Side-chain replacements in a minibinder against KdsD

The target was bacterial arabinose 5-phosphate isomerase, KdsD.

Target sequence: MDRSRLQRFFNTPVGELELVTPPLVAPETPVRDAVAAMAEGAQSCVLAVRDGELVGIFTERDVLTKCMGEGFDWSQPLAQVMAPGAPLVIQRSRPIGEAVALMRKHRYRTLPVVDESRRLVGLLRLQELLHYLAEAYPEEVLNIPPRPHQVMETREGG

Starting binder: SADEVRRAFLAVLAEVRSGKLSPADRPRLIARLRRLYERILEAEAEESGFDFDDLDRHFFGDQ

Modelled complex:
Amino acid sequence: MDRSRLQRFFNTPVGELELVTPPLVAPETPVRDAVAAMAEGAQSCVLAVRDGELVGIFTERDVLTKCMGEGFDWSQPLAQVMAPGAPLVIQRSRPIGEAVALMRKHRYRTLPVVDESRRLVGLLRLQELLHYLAEAYPEEVLNIPPRPHQVMETREGG
Amino acid sequence: SADEVRRAFLAVLAEVRSGKLSPADRPRLIARLRRLYERILEAEAEESGFDFDDLDRHFFGDQ
């Protein structure tokens, strides 16, 4: 497979991908209630919005990195544990390659997508992007080495 | 599935949130949460066909 086909894919706007909508909460929502929203739908994150504008993201990883301290107050507002400042987002007009680079740089598996007015459009998940790639460019997928998870587990047995 | 492992993760998280853990139990449950989270990531990679490090290495030219 030549790289020009992949380059065209990575130049495609993010807004052309299928996006998902995780649970939306207010930033004042208690952390316990945000986690309950994640649990109810078996979701990996919630998005904090105010008046349609994205103000934060809270993930399973954030639970592990920010909420496991002894005596952690699960009743505090979600805003108190989210990263300060505006969340990292990508505009829907930007290329998929930029989204991948941001996800790689920050080790993010999800990236919120916004429009020109910074209103939430949806959430790009790494697994959806990889699924799209596998369907659109099956020859590129077939030439990728075995997944590290499968290789590590199966290699111990075989 | 990733969803099944995620439900287990959230169930163990509920125990950690309860605040009724012995000092010995808390570190053990937190370690279990971390392992369950890793299993979620592994299951998601399995469902997608490859993980991000494979994509980066193969398509963006680590070589």
């Amino acid at each position: 497979m030549d790289r020009s086909r992949l380059q065209r894919f990575f130049n495609t706007p993010v807004g052309e991908l299928e996006l998902v909508t995780p649970p939306l909460v207010a930033p004042e929502t208690p952390v316990r209630d945000a986690v309950a929203a994640m649990a109810e739908g078996a979701q990996s994150c919630v998005l904090a919005v105010r008046d349609g504008e994205l103000v934060g993201i809270f993930t399973e990883r954030d639970v592990l990195t920010k909420c496991m301290g002894e005596g952690f107050d699960w009743s505090q507002p979600l805003a108190q544990v989210m990263a300060p400042g505006a969340p990292l987002v990508i505009q829907r007009s930007r290329p998929i390659g930029e989204a991948v680079a941001l996800m790689r740089k920050h080790r993010y598996r999800t990236l919120p997508v916004v429009d020109e007015s910074r209103r939430l459009v949806g959430l790009l998940r790494l697994q959806e992007l990889l699924h799209y790639l596998a369907e659109a460019y099956p020859e590129e997928v077939l030439n990728i080495p075995p997944r590290p998870h499968q290789v590590m587990e199966t290699r111990e047995g075989g | 599935s990733a969803d099944e492992v995620r439900r287990a993760f959230l169930a163990v998280l509920a125990e950690v949130r309860s605040g009724k853990l012995s000092p010995a139990d808390r570190p053990r449950l937190i370690a279990r949460l971390r392992r369950l989270y890793e299993r979620i990531l592994e299951a998601e990679a399995e469902e997608s066909g490859f993980d991000f490090d494979d994509l980066d290495r193969h398509f963006f030219g680590d070589q």

All structures here, and every gain, loss or tie, were computed rather than measured.

1. The first mutant combined R6H and I40N. Binder R6, in helix 1, lay against target A42, Q43 and S44 and formed a salt bridge with target E60, which binder I40 in helix 2 grazed. The mutant ranked far lower than the start, with no reliable binding mode. Histidine is shorter and mostly neutral, so losing the salt bridge was a plausible cause, though I40N may have contributed.

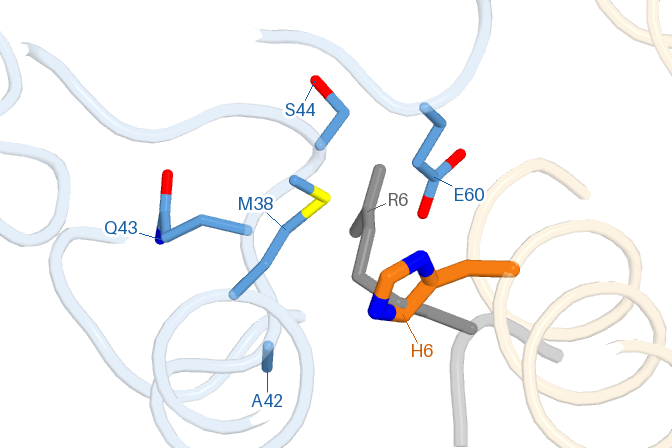
R6H near target M38, A42, Q43, S44 and E60, with the old side chain gray, the new one orange and target residues blue. Here and below, any dashes link polar atoms that lie close in one sampled model; some don't hold up in repeat predictions, and the text doesn't count them.

2. E44R changed a helix 2 glutamate paired with target R109, while F60Y changed a helix 3 ring resting on target F10 and V100. Predicted affinity decreased sharply, and the binder could not be placed with confidence. Charge repulsion, a hydroxyl in a nonpolar patch, or both could have been responsible.

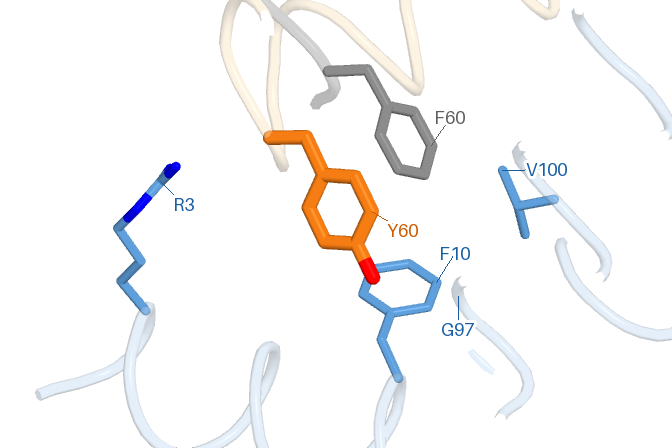
F60Y beside target R3, F10, G97 and V100.

3. Next came R17M and E46Q. Binder R17, in helix 1, touched target V35 and W74, whereas E46 in helix 2 had no lasting partner. This mutant ranked higher and became the current lead. M17 kept those neighbors and added target R32, while Q46 stayed unengaged. Methionine probably suited a hydrophobic patch beside a positive residue better than arginine, although neither replacement was tested alone.

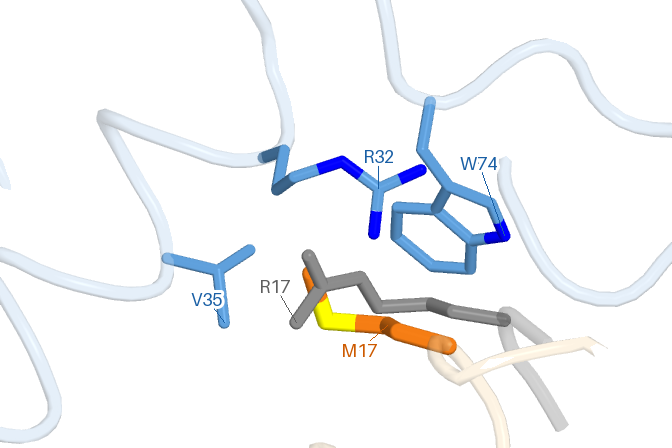
R17M beside target R32, V35 and W74.

4. L33W and D56W introduced tryptophan in helices 2 and 3. Binder L33 had nestled against target L64 and M68, and D56 had been salt-bridged to target R104. The result ranked far worse than the current lead and gave no trustworthy pose. Crowding at position 33 and a lost charge pair at 56 were both plausible costs.

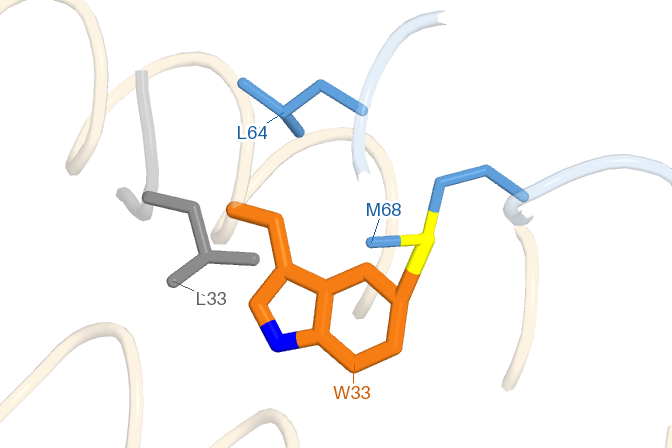
L33W beside target L64 and M68.

5. This mutant carried M17L, R39T and E47S. Binder M17 sat against target R32, V35 and W74; in helix 2, R39 had no stable contact and E47 skimmed target H131. The modelled interface deteriorated badly, leaving the docking uncertain. Branched leucine may have fitted less well than methionine, or threonine and serine may have weakened the helix.

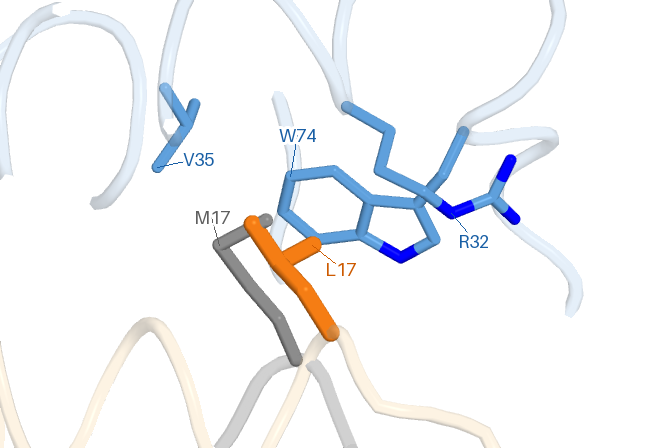
M17L with target R32, V35 and W74.

6. F50M altered the loop before helix 3, where the phenylalanine touched target V141, and H58R altered a helix 3 residue that brushed target P145. Predicted affinity increased, and both replacements were carried forward. M50 settled against target L130, L133 and A134, while R58 hydrogen-bonded to the target Y137 backbone and met E139 and L142. Binder S48 also gained target Q127 and H131, and binder L55 gained target R104. A flexible hydrophobe and a longer hydrogen-bond donor may together have seated this end better.

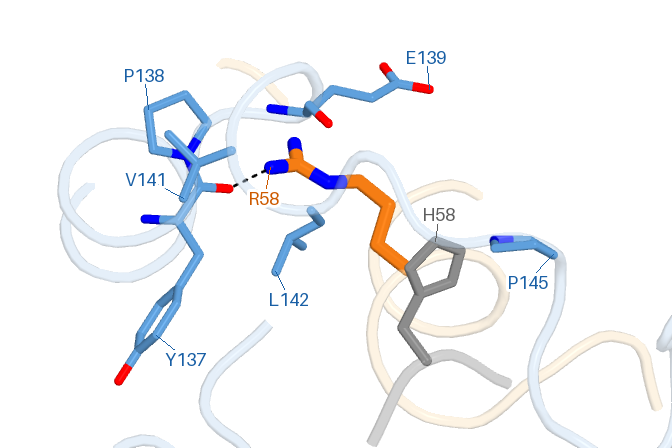
H58R among target Y137, P138, E139, V141, L142 and P145.

7. R6L was paired with L55T. Binder R6 still bridged to target E60 beside the A42 to S44 loop, and L55 in helix 3 leaned on target R104 and L130. The pair ranked far lower, and no convincing complex emerged. Leucine cannot make the salt bridge, and threonine offers less nonpolar surface, so either could have hurt.

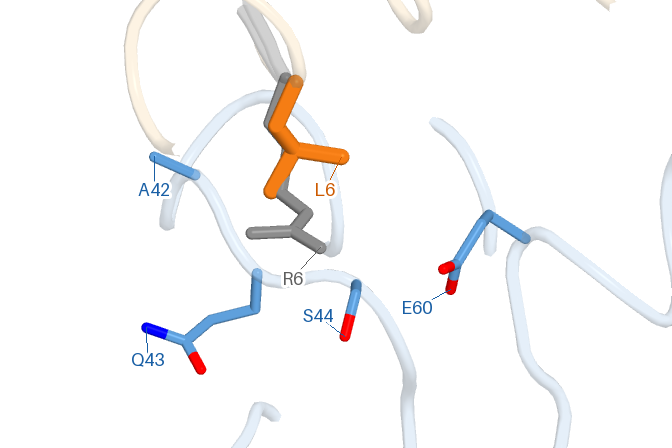
R6L near target A42, Q43, S44 and E60.

8. E44R returned, with F52D. Binder E44 paired with target R109 and touched Q127, while F52 in helix 3 covered target M103, R104, R107 and L126. The mutant ranked worse. In a shifted pose, R44 hydrogen-bonded to target S44 and D52 had no persistent partner. Binder R6 traded its loop packing for hydrogen bonds to the target backbone at M38, G41 and Q43. These apparently did not make up for the lost charge pair and hydrophobic cover.

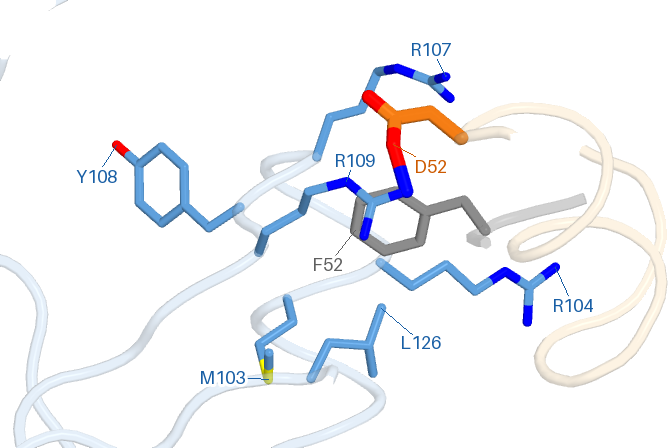
F52D among target M103, R104, R107, Y108, R109 and L126.

9. R34H, L41F and D51E came together. In helix 2, R34 lightly touched target L64 and M68, and L41 lay against target R109; binder loop residue D51 grazed target L130. Predicted affinity decreased. H34 rested on target L64, while F41 and E51 kept the old partners. Binder V16 and D53 gained contacts, but S48, L55 and F59 lost target Q127, R104 and Y137, respectively. The contacts at the replaced positions did not explain the decline.

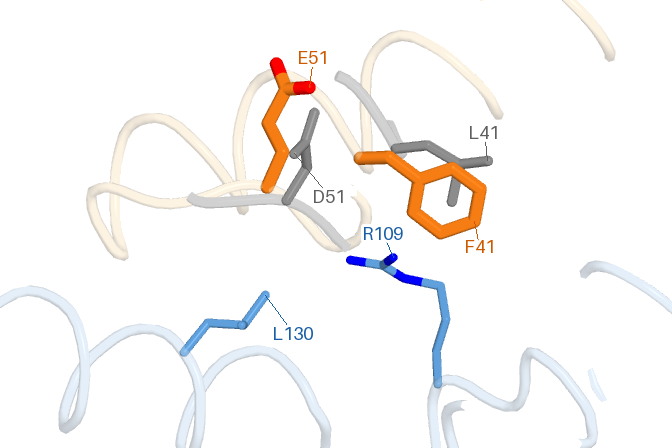
L41F and D51E with target R109 and L130.

10. L33R replaced a leucine lying on target M68, and R58A replaced the arginine that engaged target Y137, E139 and L142. This mutant ranked far worse, without a dependable pose. It probably paid for placing charge in a hydrophobic contact, for removing the hydrogen bond to the target backbone, or for both.

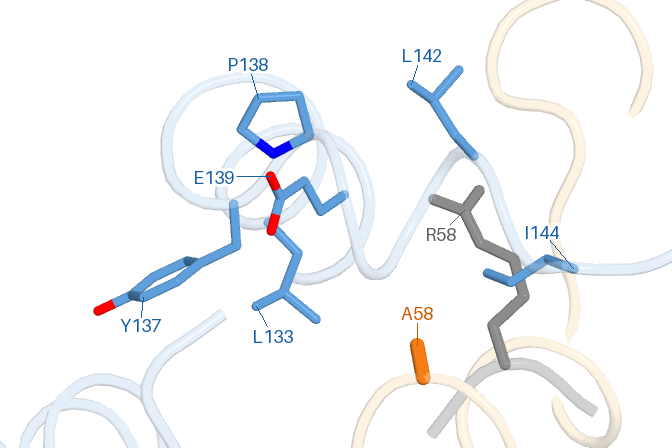
R58A near target L133, Y137, P138, E139, L142 and I144.

11. The replacements were I40V, E47R and R57A. Binder I40 and E47 made glancing contact with target E60 and H131, respectively, and R57 in helix 3 formed a salt bridge with target E139. The modelled interface deteriorated greatly. V40 remained peripheral, R47 hydrogen-bonded through its backbone to target H131, and A57 disengaged. Despite some gains elsewhere, binder S48, L55 and F59 lost the same partners as in mutant 9. The missing salt bridge may have loosened helix 3.

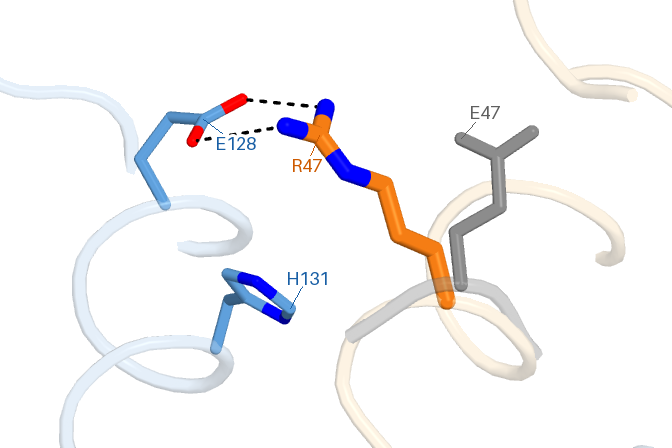
E47R beside target E128 and H131.

12. R26V and R34G both fell in helix 2, where R26 hydrogen-bonded to the backbone of target M68 and G69, and R34 brushed target L64 and M68. Predicted affinity decreased steeply, and the binder's placement became unreliable. Valine's side chain cannot donate hydrogen bonds, and glycine tends to destabilize helices, so both were reasonable suspects.

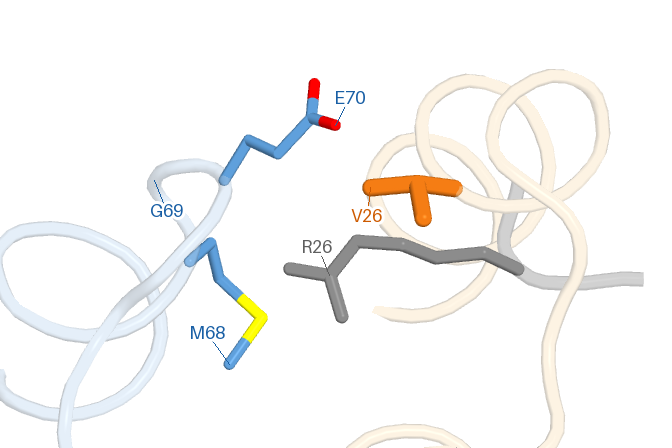
R26V beside target M68, G69 and E70.

13. In helix 3, R58E changed the donor to the target Y137 backbone, and F60W changed the ring contacting target F10, V100 and R104. The mutant ranked lower. E58 only skirted target V141, L142 and N143, W60 retained just target V100, and binder S48 lost target Q127 and H131. An acid near target E139 and an oversized ring may each have fitted poorly.

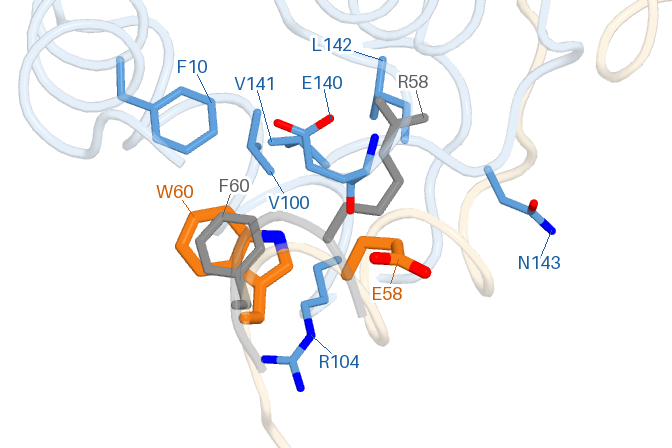
R58E and F60W with target F10, V100, R104 and E140 to N143.

14. This mutant combined R26F, R57M and F60Y. Binder R26 had held the backbone of target M68 and G69, R57 had paired with target E139, and F60 had met target F10, V100 and R104. It ranked far lower than the current lead. The pose moved: F26 lay along target M68 to E70 without the hydrogen bonds, M57 grazed target R107, and Y60 relocated to target R109. Losing anchors at both ends of the interface was a likely explanation.

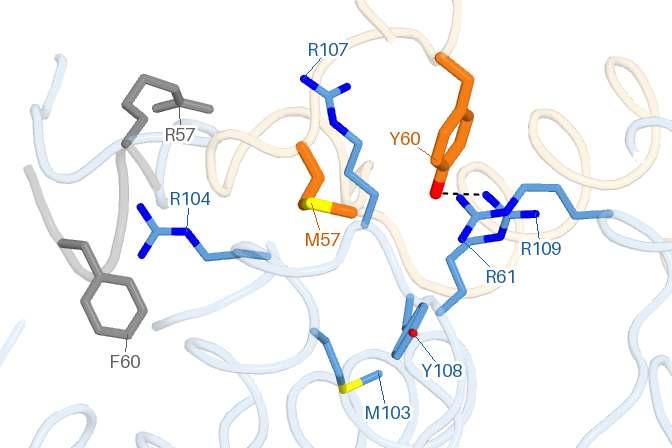
F60Y and R57M near target R61, M103, R104 and R107 to R109, with the old binder overlaid on the new pose.

15. L55I and D56Q altered neighbors in helix 3. Binder L55 contacted target R104 and L130, and D56 formed a salt bridge with that same arginine. The modelled interface deteriorated. The binder shifted, leaving I55 in marginal contact with target F10 and L130, and Q56 with target R104. Binder D53 took over the salt bridge, but that seemingly did not offset the altered packing.

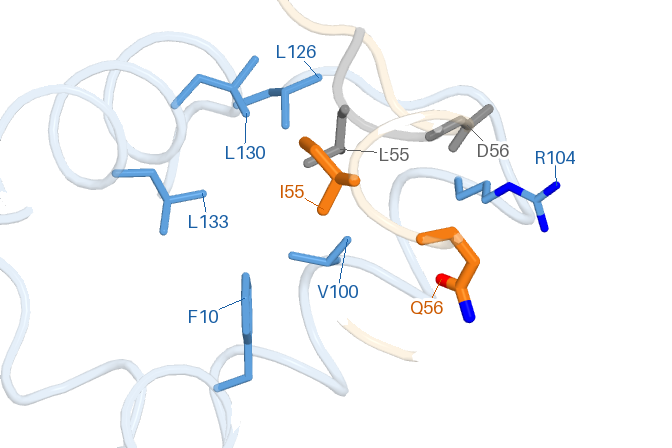
L55I and D56Q with target F10, V100, R104, L126, L130 and L133.

16. M17Y enlarged the residue facing target R32, V35 and W74, while I40K added charge where isoleucine had skimmed target E60. A large decrease in predicted affinity followed. Y17 added target A36 and a hydrogen bond from its own backbone to target R32, and K40 formed a salt bridge with target E60. However, binder R6 lost its packing against target A42, S44 and E60. The lysine may have competed with R6, although the tyrosine's bulk could also have mattered.

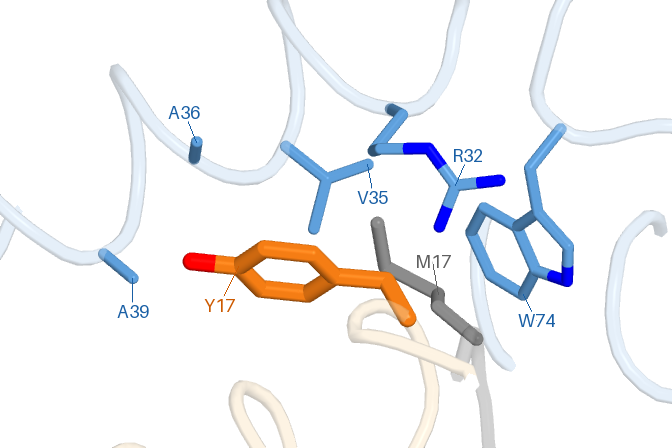
M17Y among target R32, V35, A36, A39 and W74.

17. L10F, S48A and F52M placed a replacement in each helix. Binder L10 had touched target M38 and A39; S48, target Q127, L130 and H131; and F52, target M103, R104, R107 and L126. The modelled interface improved, and this became the current lead. Binder F10 additionally reached target V35, A48 kept serine's partners, and M52 retained target R104 and L126. Fuller packing in helix 1 and alanine's helix preference may have helped, but the separate contributions remained unknown.

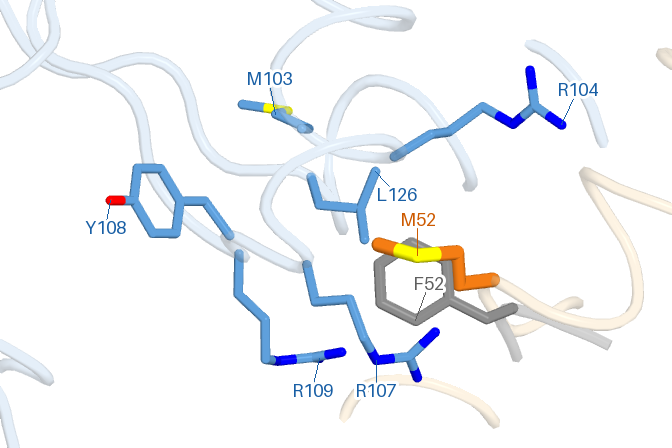
F52M among target M103, R104, R107, Y108, R109 and L126.

18. F10Y added a hydroxyl to the binder ring lying on target V35, M38 and A39, and Q46E restored glutamate at a position with no regular partner. Predicted affinity was essentially unchanged, so the current lead stayed. Y10 kept the packing and hydrogen-bonded to target E60 and the Q43 backbone, while E46 remained free. The cost of stripping water from these polar groups may have cancelled the new bonds.

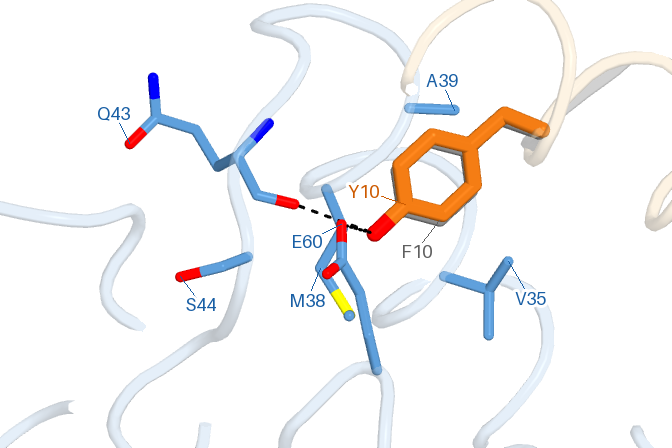
F10Y with target V35, M38, A39, Q43, S44 and E60.

19. A48L came with D54Q. Binder A48, at the end of helix 2, sat against target Q127, L130 and H131, while D54 in helix 3 had no sustained contact. The mutant ranked worse. In a displaced pose, L48 lost target H131, binder E44 lost target Q127, and binder M50 lost target L133 and A134. Q54 stayed unengaged, suggesting that the larger leucine had wedged the surfaces apart.

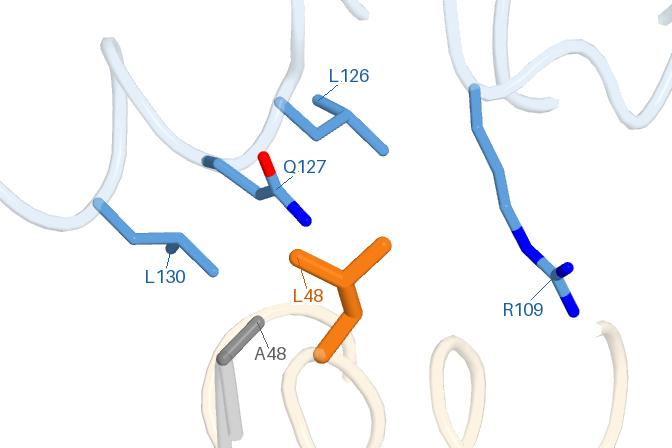
A48L near target R109, L126, Q127 and L130, with the old binder overlaid on the new pose.

The best design was mutant 17, which carried R17M, E46Q, F50M, H58R, L10F, S48A and F52M. It ranked far higher than the start, and its interface was predicted with confidence.

Final binder: SADEVRRAFFAVLAEVMSGKLSPADRPRLIARLRRLYERILEAEAQEAGMDMDDLDRRFFGDQ

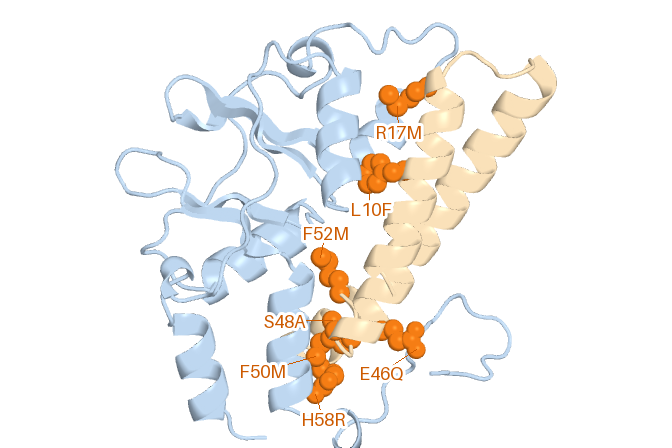
The final complex, with the target pale blue, the binder pale orange and side chains that differ from the start as orange spheres.

Because every mutant combined replacements, the preferences at single positions were inferences. Along helix 1 and early helix 2, the predictions favored a hydrophobic face, with binder F9, F10, L13, M17, I30, L33 and Y37 covering target V35, M38, A39, V63, L64, M68 and W74. Phenylalanine and tyrosine served similarly at binder position 10. Further along, they favored a small residue at 48, flexible methionines at 50 and 52, and leucine at 55, against target R104 and the L126 to A134 helix. Binder F59 and F60 supplied aromatic cover for target L6, F10, V100 and Y137.

The favored designs also had specific polar anchors: binder R6 to target E60, binder E44 and D56 to target R109 and R104, and binder R26 and R58 to the target backbone around M68 and Y137. Mutants that removed or reversed these charges ranked lower, as did those with tryptophan or arginine at binder position 33, lysine at 40, leucine at 48, aspartate at 52, a beta-branched residue at 55, or tyrosine or tryptophan at 60. Overall, the predictions favored refining the hydrophobic fit while keeping those anchors in place.